Designing a minibinder against RsfS

A tryptophan on one strand of RsfS, the ribosomal silencing factor from Eubacteriales, marks this binding site. Around it lie nonpolar side chains, several acidic residues and a loop with accessible backbone groups. All structures and binding effects here are model predictions, and experiments might show otherwise.

Target sequence: MTANELVKNTVKILDSKKAEELVAIRVKDLTILAEYFIIANGTSNTQVKMLADEVEYQLGEMGIKPHKVEGYQSGNWIVLDYIDVVVHIFLTETREFYSLERLWADGDVLNTETILGEN

Starting binder, 76 residues: GIDPKENPLLAVLAFLMAMMSMRRYESMSDEELLAELDRLEKSSGARREAVRPLKAVIEDDPGFWSRYIAERRELR

The two are predicted to dock like this:
């Protein structure tokens, strides 16, 4: 599965589970850490964990496993590291604290409405 | 807060979120980066909390940064 296909599948999963403020950003020109970041919110620690569980479960059904997972225990900021794609699931208050506007200013934000319109 | 002992990737990502041009820092040695993190912590009130977790990781594990960057290059 290509990095672009992984982004599309993950965006569809998170949208289907009502993740808030869902954004996909191409970060290849900003860092060597990944090609894409996917960022979304849950409104409670329980919802944050559920969103992470669902992404991991559905991608796992496709044979895709994360290289590393961090932050699961607290549910404030869970990272699912798929190497070329890094998924960030925040509690809303935590996302506001880290202020993401500078990342978006320099990143290439994907059109998630287009992704969700594709089957 | 981020617990840097348990969450080194989150510490790196908090720094990335605070900085925009990570490429500059990815070429630094651990010593160079630690000096820069110390400077940013003192001069930037708004971003101080995003910088502190990575500073703590490097202070506790000298060589962390160089190894982490090398590992990401190999994986990618």
């Amino acid at each position: 599965m290509t990095a672009n296909e992984l982004v599309k599948n993950t965006v569809k999963i998170l949208d289907s589970k009502k993740a808030e403020e869902l954004v996909a950003i191409r970060v290849k020109d900003l860092t060597i850490l990944a090609e894409y970041f996917i960022i979304a919110n849950g409104t409670s620690n329980t919802q944050v964990k559920m969103l992470a569980d669902e992404v991991e479960y559905q991608l796992g059904e496709m044979g895709i496993k994360p290289h590393k997972v961090e932050g699961y225990q607290s549910g404030n900021w869970i990272v699912l590291d798929y190497i070329d794609v890094v998924v960030h699931i925040f509690l809303t208050e935590t996302r506001e604290f880290y202020s993401l506007e500078r990342l978006w200013a320099d990143g290439d934000v994907l059109n998630t409405e287009t992704i969700l319109g594709e089957n | 807060g981020i617990d840097p002992k348990e969450n080194p990737l989150l510490a790196v990502l908090a720094f990335l979120m605070a900085m925009m041009s990570m490429r500059r820092y990815e070429s630094m040695s651990d010593e160079e980066l630690l000096a820069e993190l110390d400077r940013l912590e003192k001069s930037s009130g708004a971003r101080r909390e995003a910088v502190r977790p990575l500073k703590a990781v490097i202070e506790d594990d000298p060589g962390f940064w160089s190894r982490y960057i090398a590992e990401r290059r190999e994986l990618r």

Labels such as W77 always mean target residues; binder residues are given by position. Each variant is built on and compared with the working design, the best so far.

1. L to V at position 13 with E to L at position 26 is evaluated for binding, and the predicted call is unfavorable. In helix 1, valine keeps W77 and H88 but falls short of V79. In helix 2, leucine cannot make the glutamate's hydrogen bonds to T31 and the I32 backbone, a plausible cost. Neither substitution is kept.

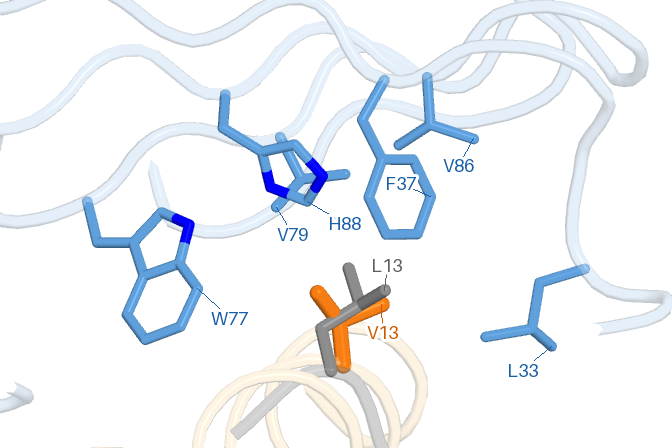
L to V at position 13 near W77, V79 and H88, with the old side chain gray, the new one orange and target residues blue. Dashes in these pictures mark polar contacts in a single prediction; the text follows the consensus of the predictions, so the two can differ.

2. Calculations indicate that L to I at position 13 with R to H at position 72 strongly disfavors complex formation. No reliable pose emerges, so the new contacts are unknown. The arginine, in helix 5, pairs with D81 and hydrogen-bonds to the L33 and I83 backbones, which a shorter, mostly neutral histidine is unlikely to manage.

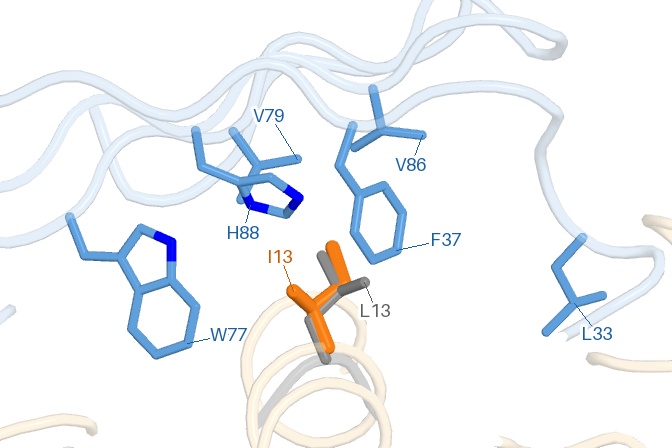
L to I at position 13, with W77, V79 and H88.

3. The predicted outcome of L to T at position 9 with R to Q at position 47 is no real change in binding. Threonine trades packing against V79 and D81 for an extra hydrogen bond to E70. Glutamine removes a positive charge near R102. These effects may cancel, and the working design stands.

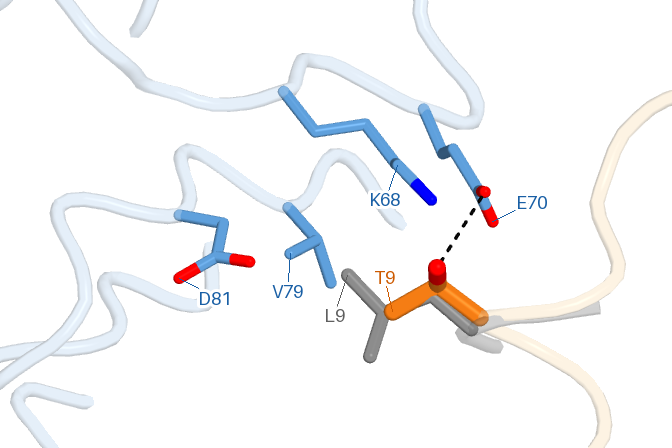
L to T at position 9, with E70, V79 and D81.

4. Where A to W is made at position 14, modelled affinity is preserved. Alanine touches only W77, while tryptophan also reaches F97 and Y98. Position 49 loses F97 and position 10 loses its packing against E70, perhaps offsetting the gain. Alanine stays.

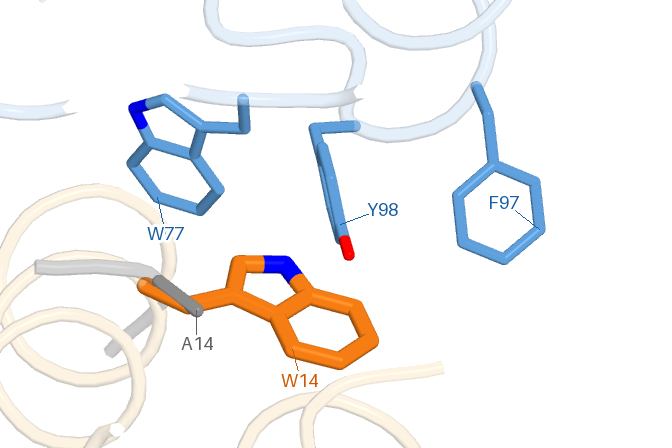
A to W at position 14, with W77, F97 and Y98.

5. With R to L at position 23, the predicted interaction is undisturbed. The hydrogen bond to the K28 backbone gives way to a main-chain bond and packing with L30, while T31 contact persists. The charge seems dispensable, but the substitution is not adopted.

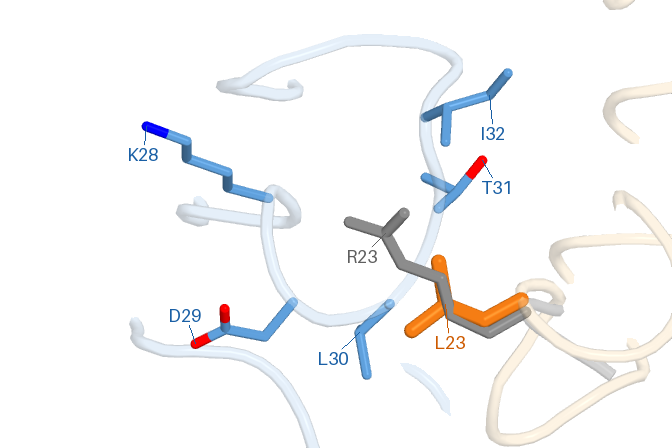
R to L at position 23, with K28, L30 and T31.

6. L to V at position 13 with L to M at position 75 improves predicted affinity. Valine retains only H88, and methionine covers H67 and I83 as leucine did. New contacts appear elsewhere, position 46 with Y98 and position 72 with I32, so the binder may sit slightly differently. Both substitutions enter the working design.

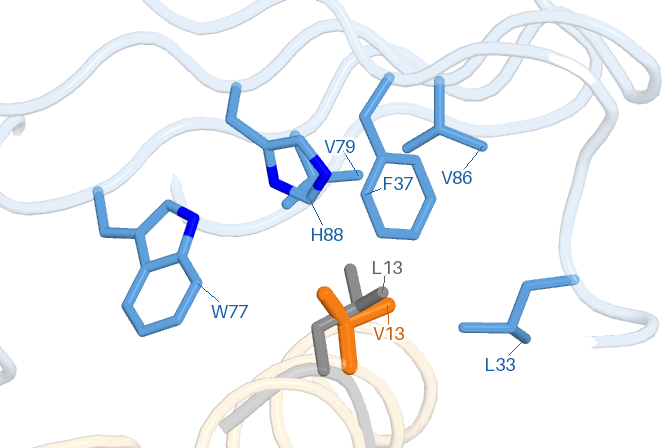
L to V at position 13, with W77, V79 and H88.

7. M to P at positions 20 and 22, with M to L at position 75, is evaluated next, and the computed call is favorable. Methionine packing against L103 and T31 gives way to glancing proline contacts, while leucine holds H67 and I83. Position 18 gains a backbone hydrogen bond to R102. The prolines may stiffen the turn into helix 2, though no substitution is isolated. All three carry forward.

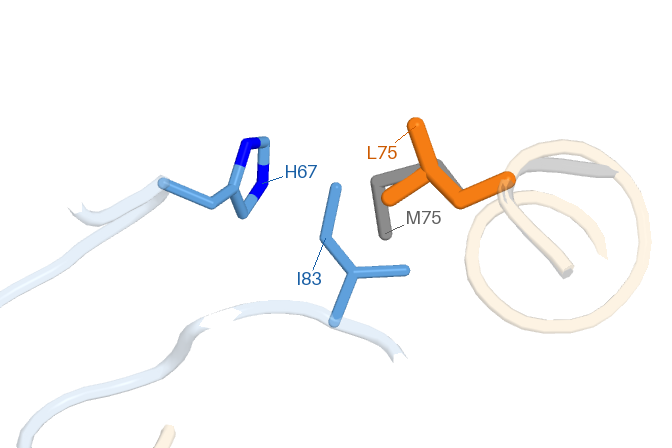
M to L at position 75, with H67 and I83.

8. Calculations indicate that I to F at position 2 is neutral toward complex formation. Isoleucine, in the N-terminal loop, only grazes Y98, whereas phenylalanine rests against W77 and Y98. The methionine at position 17 meanwhile loses W77 and H88, possibly cancelling the benefit. Isoleucine remains.

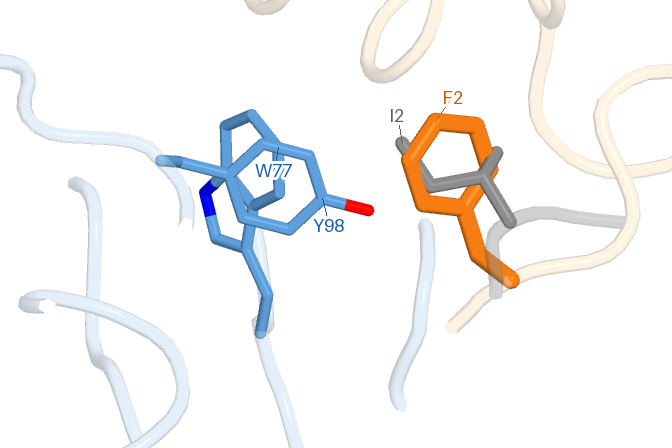
I to F at position 2, with W77 and Y98.

9. The predicted outcome of M to Y at position 19 with R to K at position 76 is a large loss of binding. Tyrosine loses a faint R102 contact. Lysine keeps the terminal arginine's charge, yet loses its D84 salt bridge, I32 backbone hydrogen bond and A34 packing. This suggests that charge alone cannot replace the broad guanidinium group.

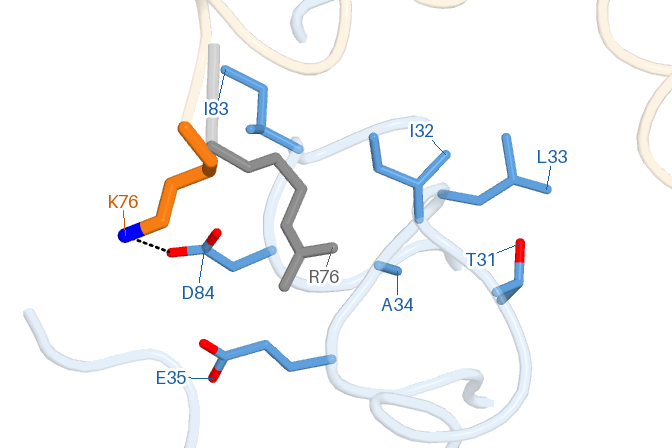
R to K at position 76, with I32, A34, I83 and D84.

10. Where A to L at position 14, P to R at position 22 and R to V at position 76 are combined, modelled affinity drops sharply. Leucine adds Y98 contact and the new arginine pairs with D106. Valine still touches A34 and I83, but cannot bond to I32 or D84, one likely cost.

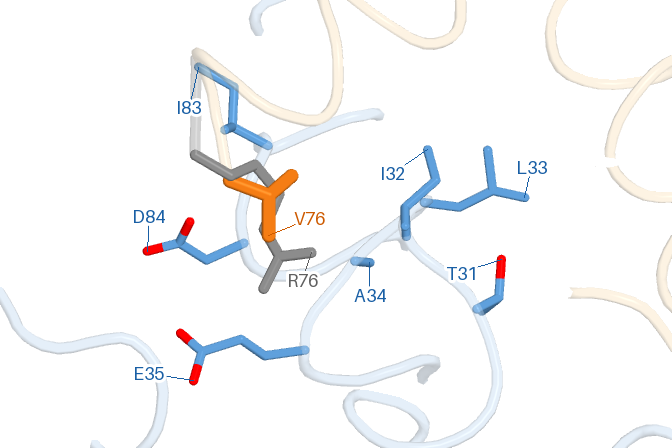
R to V at position 76, with I32, A34, I83 and D84.

11. Due to P to H at position 22, the predicted interaction is badly undermined. Histidine packs against L30 and T31, which proline only brushes, and hydrogen-bonds to the L30 backbone. However, positions 17, 18 and 46 lose H88, R102 and F97, respectively. The local gain may displace the binder, so proline stays.

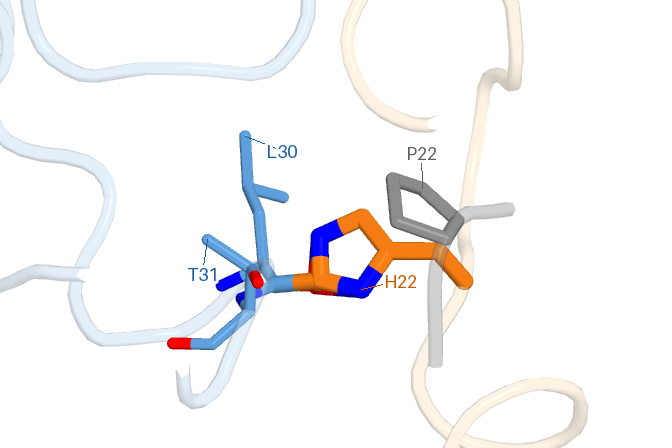
P to H at position 22, with L30 and T31.

12. Y to F at position 68 improves predicted affinity. Both rings pack against L33 from helix 5, so the contacts offer little explanation. Removing a hydroxyl that makes no hydrogen bond to the target may suit this nonpolar spot. Phenylalanine joins the working design.

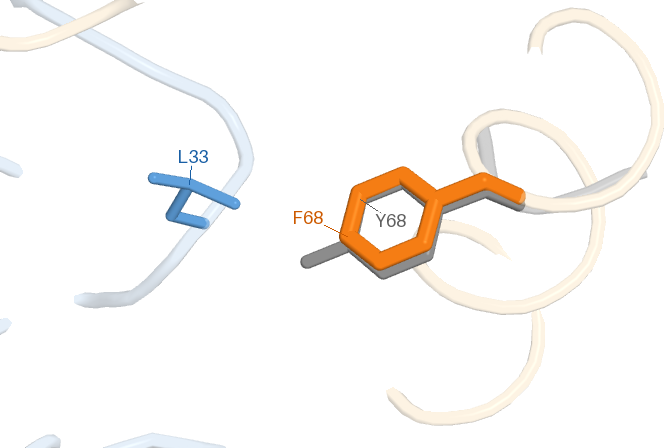
Y to F at position 68, with L33.

13. V to D at position 13, L to M at position 75 and R to Y at position 76 are evaluated together, and the predicted call is strongly unfavorable. Aspartate puts a charge against H88 in largely nonpolar surroundings, while methionine keeps H67 and I83. Tyrosine bonds to the E35 backbone but gives up the I32 bond and D84 salt bridge. Either charge change could be responsible.

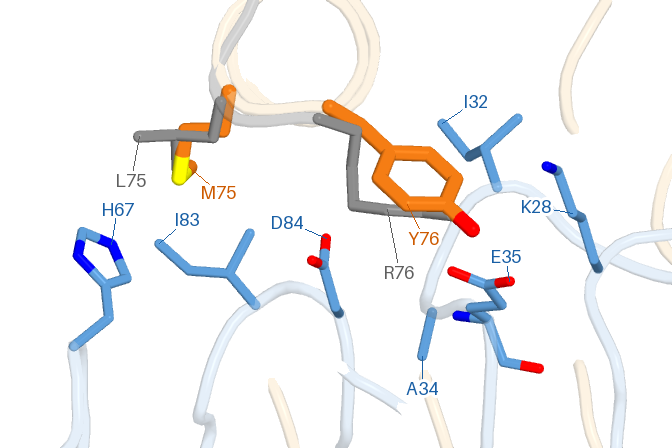
R to Y at position 76 and L to M at position 75, with I32, E35, H67, I83 and D84.

14. Calculations indicate that N to Y at position 7, R to I at position 23 and R to L at position 76 together strongly disfavor complex formation. All three retain some packing, but their backbone partners G71, K28 and I32 lose hydrogen bonds, and the D84 salt bridge goes. Nonpolar contact apparently cannot compensate.

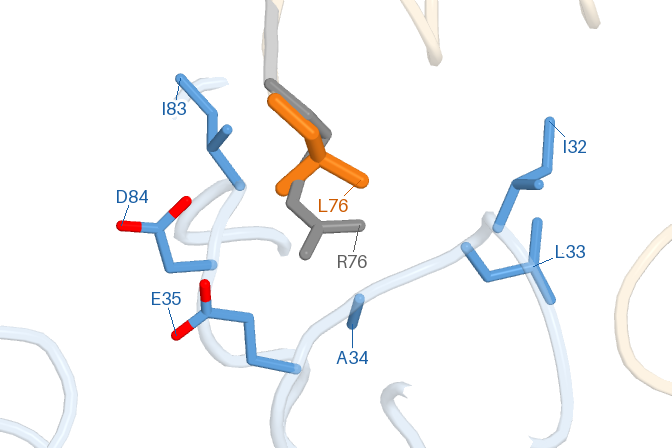
R to L at position 76, with I32, A34, I83 and D84.

15. The predicted outcome of L to F at position 16, R to F at position 73 and R to N at position 76 is a large loss of binding. The rings add packing against T31 and I32. Asparagine preserves the I32 backbone bond but loses A34, I83 and D84, suggesting that this bond alone is insufficient.

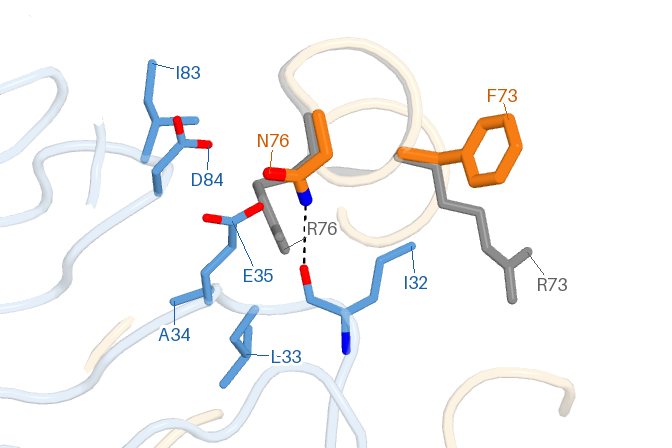
R to N at position 76 and R to F at position 73, with I32, A34 and D84.

16. Where L to Y at position 10, R to Q at position 23 and E to D at position 26 are combined, modelled affinity falls steeply. Position 10 swaps its E70 hydrogen bond for one to the W77 backbone, and position 23 shifts its bond from K28 to D29. Aspartate, one carbon shorter than glutamate, loses both bonds to T31 and I32, so reach may matter as well as charge.

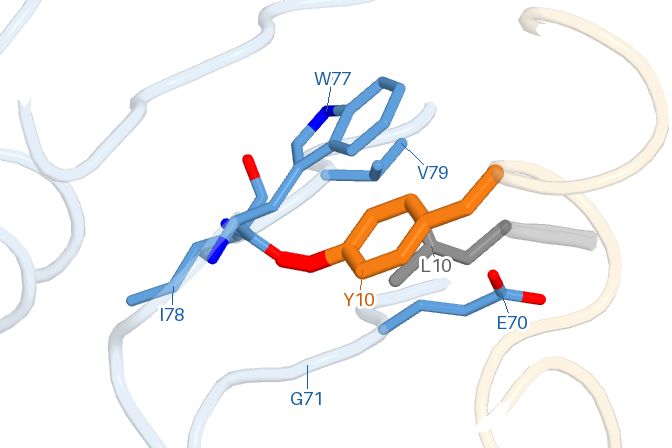
L to Y at position 10, with E70, W77 and V79.

17. With V to L at position 13, the predicted interaction is undisturbed. Leucine restores packing against W77, V79 and H88 where valine makes only light contacts, but position 46 loses F97 and Y98. Either side chain appears acceptable, and valine is retained.

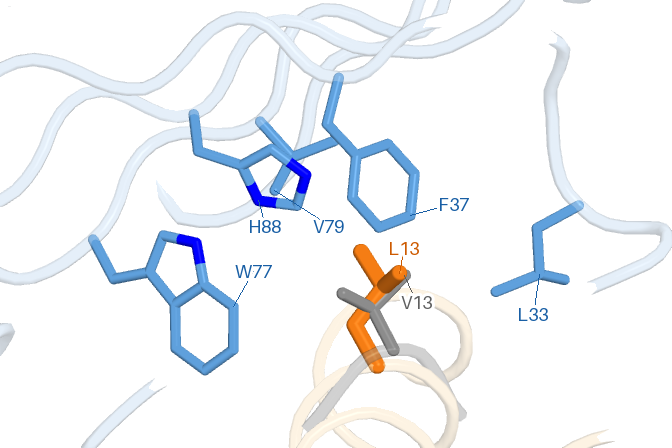
V to L at position 13, with W77, V79 and H88.

18. I to E at position 2 with R to Q at position 72 weakens predicted affinity. Glutamate gains hydrogen bonds to S74. Glutamine keeps only I32 packing, losing the D81 salt bridge and the bonds to the L33 and I83 backbones, which probably outweighs that gain. Neither is kept.

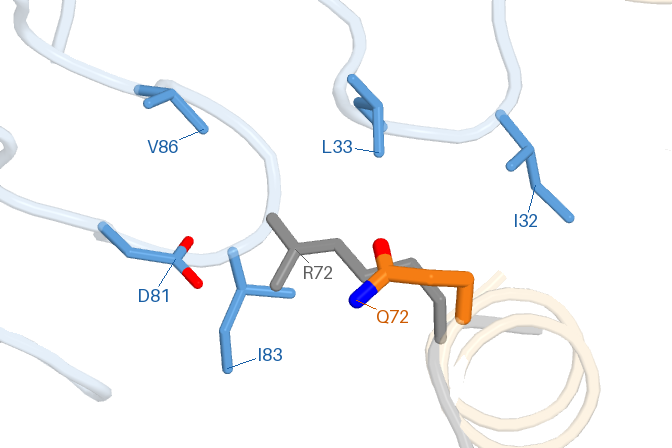
R to Q at position 72, with I32, L33, D81 and I83.

The best design is variant 12, with a confidently modelled interface and far better predicted binding than the start. It carries V at position 13, P at positions 20 and 22, and F at position 68.

Final sequence: GIDPKENPLLAVVAFLMAMPSPRRYESMSDEELLAELDRLEKSSGARREAVRPLKAVIEDDPGFWSRFIAERRELR

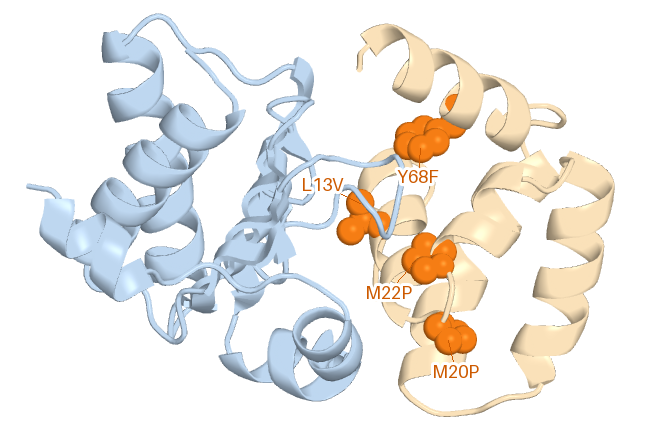
The final complex, with the target pale blue, the binder pale orange and side chains that differ from the start as orange spheres.

The predictions favor long polar side chains that reach the target's backbone around I32 and L33: glutamate at position 26, and arginines at positions 72 and 76 that also pair with D81 and D84. Every variant replacing one of these fares worse, although each includes other substitutions.

They also favor nonpolar packing: helix 1 positions 9, 10, 14 and 17 across the strands and toward L100 and L103, valine or leucine at position 13, phenylalanine at position 68 against L33, and leucine or methionine at position 75 against H67 and I83. Proline suits the junction at positions 20 and 22. The changes to avoid are histidine at position 22, probably a charge at position 13, and any trade of the polar anchors for packing. Extra aromatic bulk near W77 brings no predicted gain.